The target is ribosome maturation factor RimP from Prochlorococcus: MSNQTVSELKVLTAKSATNYGFDVTDFKMFTHLNPLSIQVNIRHKNPDKKVTIDDCSILSQYIDEAIQGSSILDQPFNLEISSEGIGDFLTEEKDFQTFKGFPVEVSYQDLKKIEQQINGLLLKRTDNELHINQKGKTQRIPVEDVIQVRLATPSG

The starting design is a 68-residue minibinder: MKSEKELFKELLKKAKEILKKFNEENKDKGLSAEIYFKKGGESYTPEDAGNNYPYDPFVFRLTRTKVR

The predicted pose of the binder on its target:
């Protein structure tokens, strides 16, 4: 991925967001992921309003249409739009106790040192392993290999 | 006073409704969507989050699998 391609995507994304009432506050690309990931933080231009999930659903479709029409990026991708704010992944013991049984996404490094993502229901985290239930099967990921854990919606 | 867990369950219900609509409207376009949440930090307040407290910021992920 060229630096020029990244810059063009950033400009296109910011223009799309601006046209629909949002400021882009951060833009990142993760070309090592498969599919690659475009991650965009936004905030509402009107300081009295908050970014909603509906806003992100609509904006994501507009950005996708702009990308498709531009031919800047002609491969599969993930586009992640986040509201501006301060937040953490699940990291502390209390987080894993609080959200036991909830759907999560786990990013981890596999044996070939490649970043992988899996979804499942949070079972527990011991000192050594993170356990998740993926369609009735317990997946056990060494804690030292876990990159991040975040709450997710269930796959429908 | 709702617990943090109960608040998250309510937010999940709203998110599911939005995702259902997205996936129905985009099923033939090679698009799908998912939503992820981060818990709020120690200094995070209801005023900072508005309607998504305590799970703002959230992440809306659009996945493009079919290039035109």
């Amino acid at each position: 991925m060229s630096n020029q391609t990244v810059s063009e995507l950033k400009v296109l994304t910011a223009k799309s967001a601006t046209n629909y009432g949002f400021d882009v506050t951060d833009f990142k690309m993760f070309t090592h992921l498969n599919p690659l990931s475009i991650q965009v933080n936004i905030r509402h231009k009107n300081p009295d309003k908050k970014v909603t999930i509906d806003d992100c659903s609509i904006l994501s479709q507009y950005i996708d249409e702009a990308i498709q029409g531009s031919s800047i990026l002609d491969q599969p991708f993930n586009l992640e739009i986040s509201s501006e704010g301060i937040g953490d992944f699940l990291t502390e013991e209390k987080d894993f106790q609080t959200f036991k049984g909830f759907p999560v996404e786990v990013s981890y490094q596999d044996l070939k040192k490649i970043e992988q993502q899996i979804n499942g229901l949070l079972l527990k985290r011991t000192d050594n392993e993170l356990h998740i239930n993926q369609k009735g099967k317990t997946q056990r990921i060494p804690v030292e290999d876990v990159i991040q854990v975040r709450l997710a919606t269930p796959s429908g | 006073m709702k617990s943090e867990k109960e608040l998250f369950k309510e937010l999940l219900k709203k998110a599911k409704e939005i995702l259902k609509k997205f996936n129905e409207e985009n099923k033939d376009k090679g698009l799908s969507a998912e939503i992820y949440f981060k818990k709020g930090g120690e200094s995070y307040t209801p005023e900072d989050a508005g309607n998504n407290y305590p799970y703002d910021p959230f992440v809306f992920r659009l996945t493009r699998t079919k290039v035109r």

The site combines a target strand, F77 to S83, with a helical face running from I53 to Q68. The binder's third strand pairs with the target strand through backbone hydrogen bonds, while its first helix rests on the helical face.

All structures and binding outcomes here are computed, and none has been tested experimentally. Each candidate is made from the parent sequence, the best design so far.

## Candidate 1

Does K5Y/F22L/F37D/F58L give the target a stronger partner than the parent sequence?

Prediction: No, a weaker one. In the binder's pairing strand, F58 nestles against target V51, T52, I53 and C56; leucine only grazes target S82 and I86 in a shifted pose. That lost packing may explain the result, since binder position 22 still meets target Q61, and positions 5 and 37 make no lasting contact.

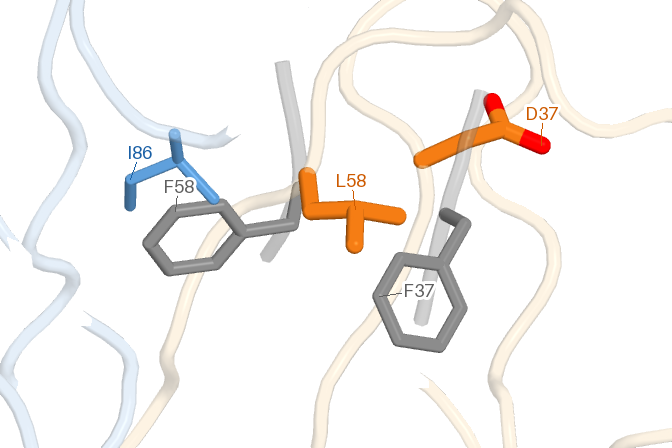
F58L and F37D with target I86, showing old side chains in gray, new ones in orange and the target in blue. The close-ups each come from a single predicted structure, whose polar contacts are dashed; the text counts only contacts that most of the models share.

## Candidate 2

For binding, is K5M/F37K/R64Y an improvement or a regression?

Prediction: A large regression. The variant cannot be placed reliably on the target. Of the replaced residues, only R64 held the target, forming a salt bridge with its D64 and leaning on its Q68 and F77. Tyrosine lacks the charge for that bridge, a plausible cause.

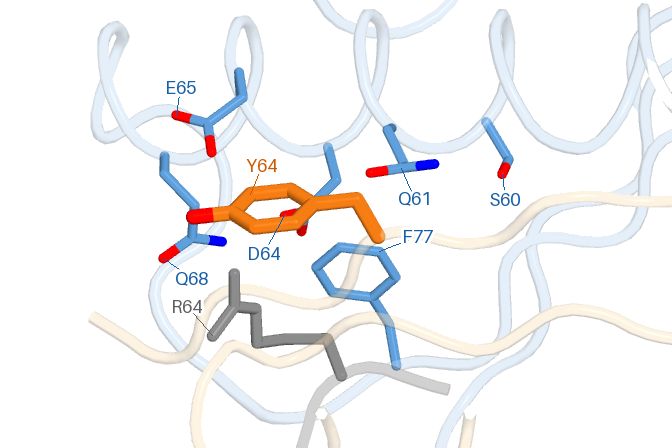
R64Y overlaid on the parent's pose, with target D64, Q68 and F77.

## Candidate 3

After K5F/L19A/F22N/D56P, does the binder attach better?

Prediction: No, much less well. In the binder's helix, F22 trades packing against target Q61 for asparagine's hydrogen bonds to target S57 and Q61, and the pose moves. The other positions make no lasting contact, though alanine could loosen the binder's core and proline distort its strand.

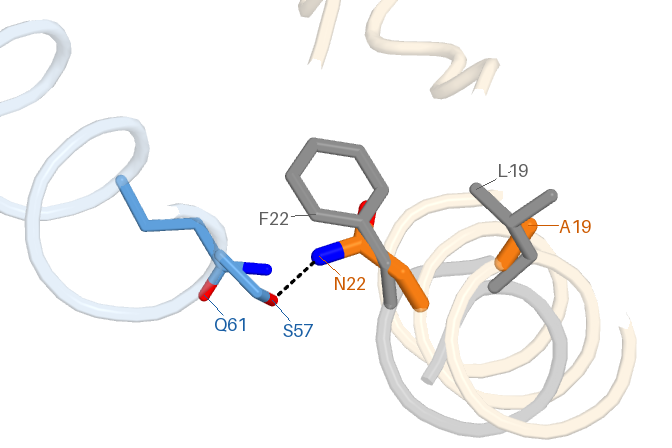
F22N and L19A with target S57 and Q61.

## Candidate 4

Would I18R/F37Y/F58Y count as affinity maturation?

Prediction: No, it erodes affinity sharply. Binder I18 lay against target I53 and D54; arginine forms a salt bridge with the latter. Binder Y58 touches target I53 and hydrogen-bonds to its backbone, but loses phenylalanine's other contacts. The new polar bonds seem a poor substitute for nonpolar packing.

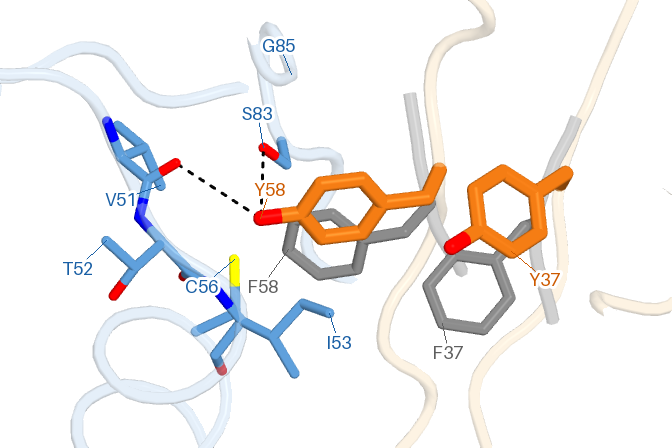
F58Y and F37Y with target V51, T52, I53 and C56.

## Candidate 5

Does I18W/D56H/F58Q/R68Q make a stronger partner?

Prediction: No, a weaker one. The binder's polar Q58 only skims the patch phenylalanine covered, and its W18 meets target S57 instead of I53 and D54. Its tail also loses a hydrogen bond to target Q68. Poorer coverage of target I53 probably contributes.

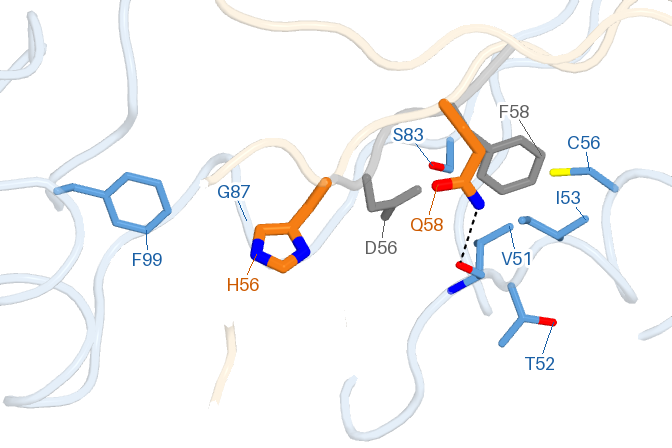
F58Q and D56H with target V51, T52, I53 and G87.

## Candidate 6

Is K5F/A15L/F58L/V59T an improvement or a regression in binding?

Prediction: A large regression, with no dependable bound arrangement. Binder A15 brushed target I53, and binder V59 rested on target E80 and S82. Crowding at position 15 might compound the loss of the ring at 58.

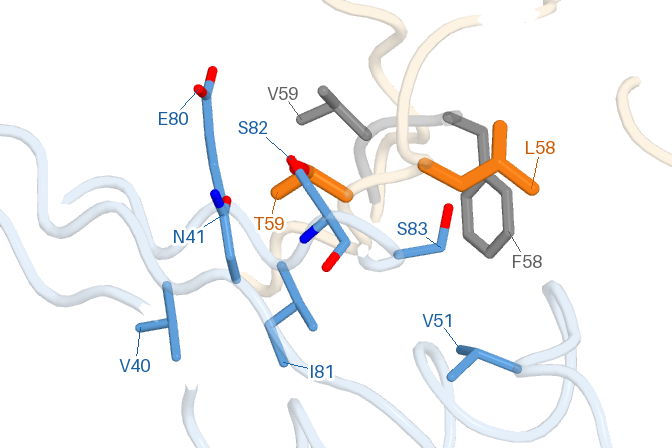
F58L and V59T overlaid on the parent's pose, with target V51, E80 and S82.

## Candidate 7

Does the binder attach better after Y36H/P57Q/V59S/R61F?

Prediction: No, about as before, so the parent sequence stays. Replacing binder R61 removes a salt bridge to target E80, but binder K38 forms one instead, and binder S59 hydrogen-bonds to target E80 and S82. This polar face appears to accept alternative partners.

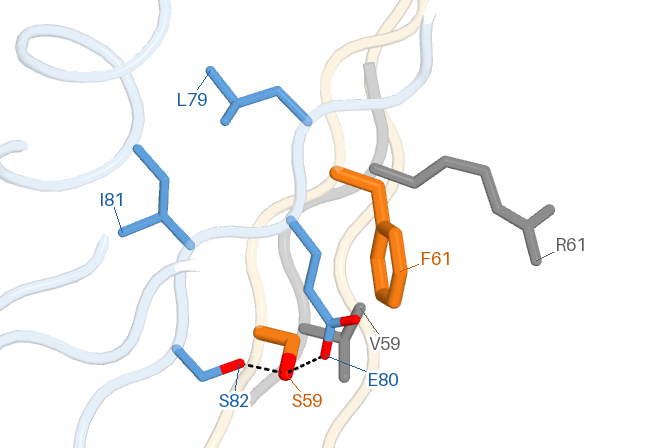
V59S and R61F with target E80 and S82.

## Candidate 8

Would K16H/K38R/F60G mature affinity?

Prediction: No, it erodes affinity severely, and no trustworthy complex emerges. Binder F60 laid its ring on target C56, S57 and S60 while its backbone paired with target I81. Glycine removes the ring and adds flexibility, a likelier cause than the conservative replacement of binder K38 beside target F89.

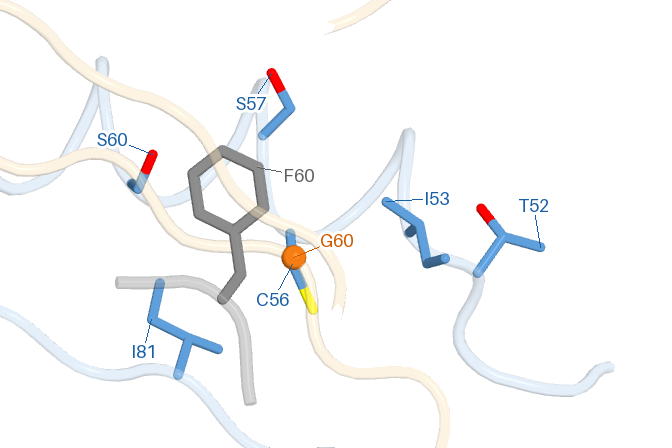
F60G overlaid on the parent's pose, with target C56, S57, S60 and I81.

## Candidate 9

Does L31M/F60I/R61E/L62M give the target a stronger partner?

Prediction: No, a far weaker one, whose placement is uncertain. The binder loses its F60 ring, and R61E puts a negative charge where arginine paired with the target's acidic E80. Either could destabilize the pairing; the methionines' effects cannot be separated out.

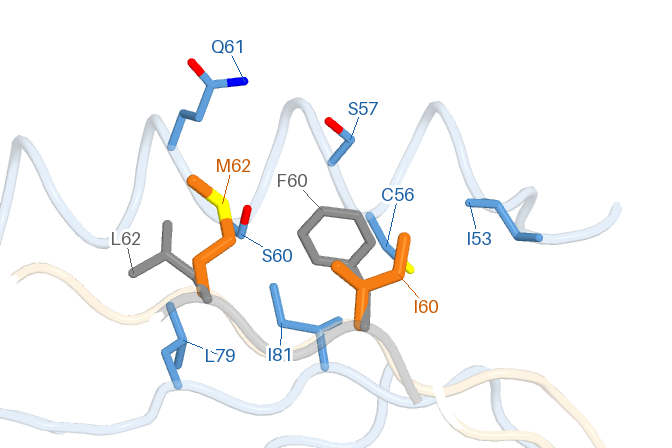
F60I and L62M overlaid on the parent's pose, with target C56, S60 and L79.

## Candidate 10

For binding, is E4D/D56S/F60L/R61I an improvement or a regression?

Prediction: A large regression, again without a reliable pose. Binder E4 and D56 had no stable target contact, and candidate 7 tolerated losing R61. Suspicion therefore falls on F60L: leucine is nonpolar but lacks phenylalanine's broad, flat surface.

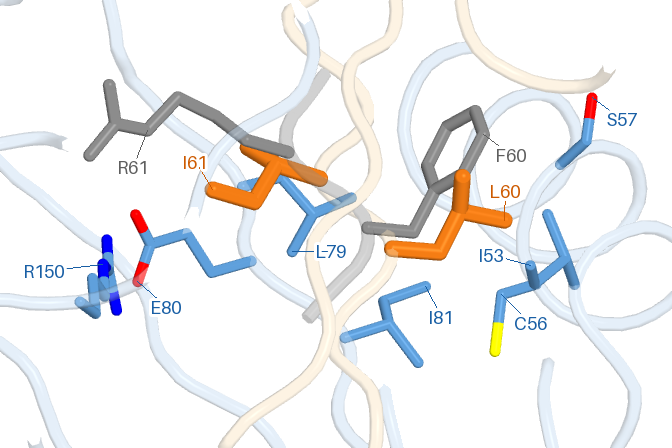
F60L and R61I overlaid on the parent's pose, with target C56, S57 and E80.

## Candidate 11

After K14R/L31I/Y36F, does the binder attach better?

Prediction: Yes, it attaches better and becomes the parent sequence. The contacts do not explain why. In the binder's first strand, I31 only grazes target D64, where leucine packed, while positions 14 and 36 make no lasting contact. As the pose moves, binder L62 also loses its packing against target L79.

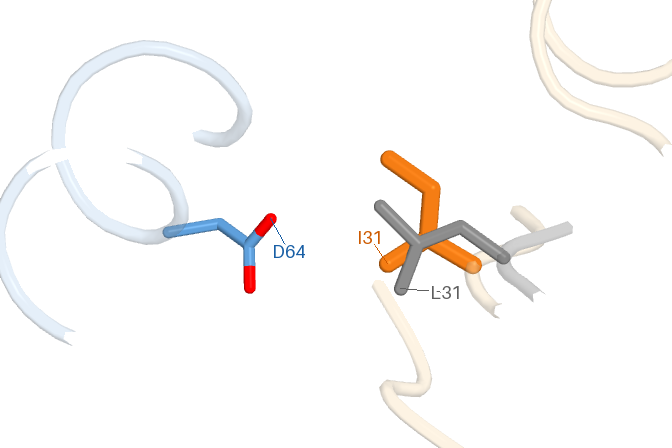
L31I with target D64.

## Candidate 12

Would N26L/Y55S/P57Y/L62M count as affinity maturation?

Prediction: No, affinity stays flat, and the replacements are dropped. Binder M62 adds packing against target F77 and L79, and binder L26 settles against target Q61. However, P57Y gives up proline's contact with target I86, so gains and losses may cancel.

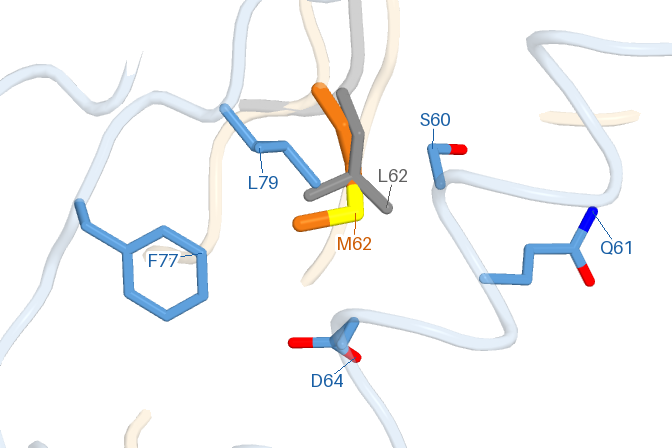
L62M with target S60, D64, F77 and L79.

## Candidate 13

Does S3T/I18V/N51G make a stronger partner?

Prediction: No, an equivalent one, which is not kept. The binder's smaller V18 leaves target D54 but still covers I53, suggesting that the nonpolar contact matters more. Both loop replacements stay out of steady contact.

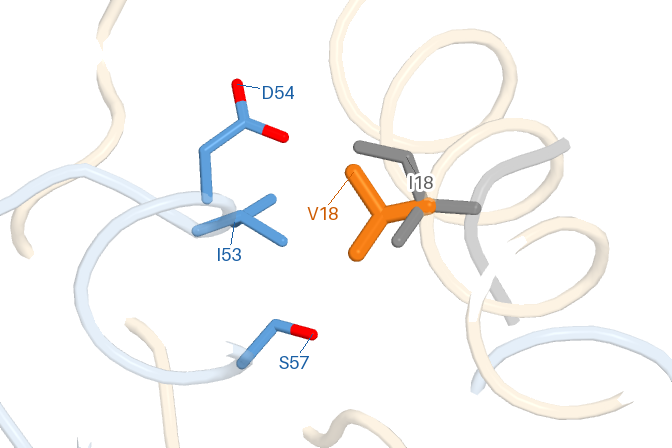
I18V with target I53, D54 and S57.

## Candidate 14

Is Y53K/F58T/F60Y/T63H an improvement or a regression in binding?

Prediction: A large regression, with no credible pose. Both phenylalanines of the pairing strand change, as does binder T63, which hydrogen-bonded to target N78. Threonine may cover too little at 58, and tyrosine's hydroxyl may fit poorly at 60, but neither is tested alone.

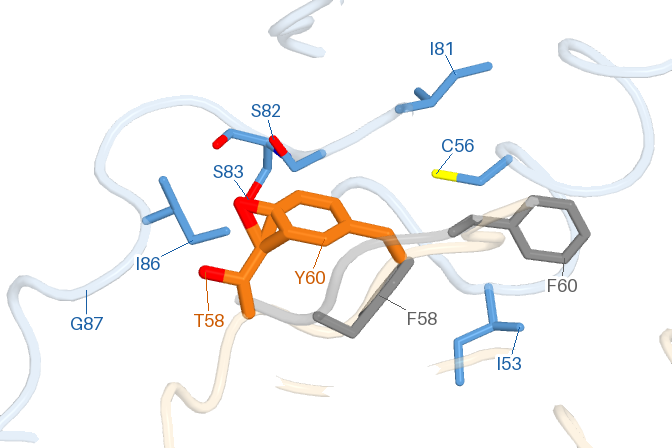
F60Y and F58T overlaid on the parent's pose, with target I53, C56 and I81.

## Candidate 15

Does the binder attach better after L11Y/A15V/N26L/D56Y?

Prediction: No, less well. Binder Y11 keeps leucine's contact with target I53, while binder V15 and L26 turn glancing contacts into packing against target I53 and Q61, respectively. Binder position 56 remains unengaged. These contacts leave the decline unexplained.

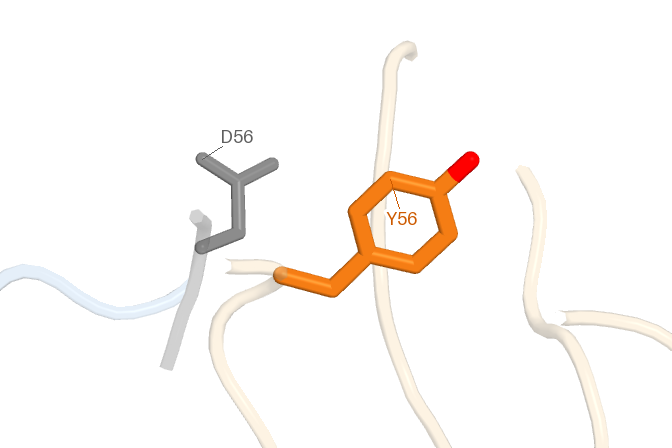
D56Y, with no target residue close enough to draw.

## Candidate 16

Would S3T/P54S/P57Y/L62M mature affinity?

Prediction: Yes, it matures affinity, and the replacements are kept. The binder's long, flexible M62 retains leucine's contacts with target S60 and D64 and also reaches the nonpolar F77 and L79. Binder Y57 merely brushes target S82 and S83. Elsewhere, binder N26 hydrogen-bonds to target Q61, and binder F37 meets target I53 as binder L11 leaves it.

Candidate 12 also contains P57Y/L62M without a predicted gain, so the accompanying replacements seem to matter, even though binder T3 and S54 make no lasting contact.

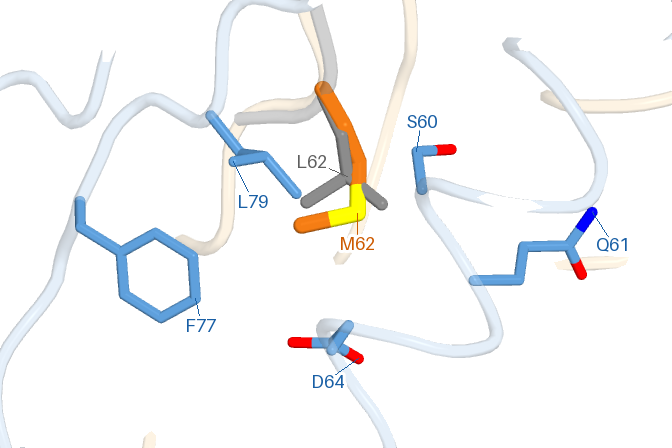
L62M with target S60, D64, F77 and L79.

## What the target wants

The best design is candidate 16, which carries S3T/K14R/L31I/Y36F/P54S/P57Y/L62M and is predicted to bind better than the start, with a confidently modelled interface: MKTEKELFKELLKRAKEILKKFNEENKDKGISAEIFFKKGGESYTPEDAGNNYSYDYFVFRMTRTKVR

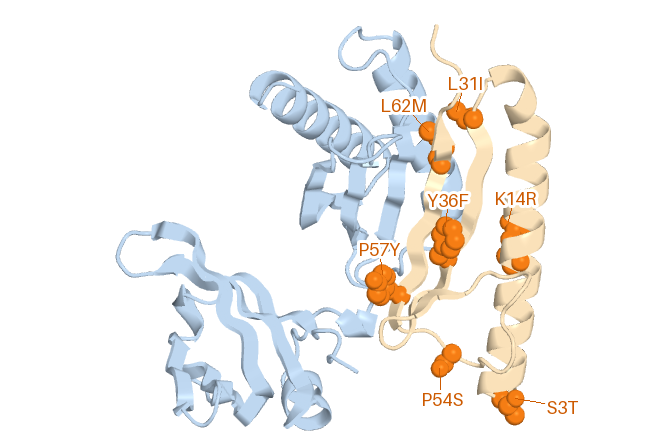
The final complex, with the target pale blue, the binder pale orange and side chains that differ from the start as orange spheres.

The predictions favor a binder strand whose positions 60, 62 and 64 pair with the backbone of target I81, L79 and F77. Along it, they favor phenylalanine at 58 and 60 to cover target I53 and C56, methionine or leucine at 62, and arginine at 64 to meet target D64. Binder positions 59 and 61 look more tolerant, at least when target E80 keeps a polar partner.

In the binder's helix, the favored designs have isoleucine or valine at 18 over target I53, and phenylalanine at 22 against target Q61. The final model adds a salt bridge from binder R14 to target D54.

The predictions argue against replacing binder F58 or F60, removing the charge of binder R64, or trading nonpolar packing for new polar bonds near target I53. Because replacements always come in groups, each of these preferences remains an inference.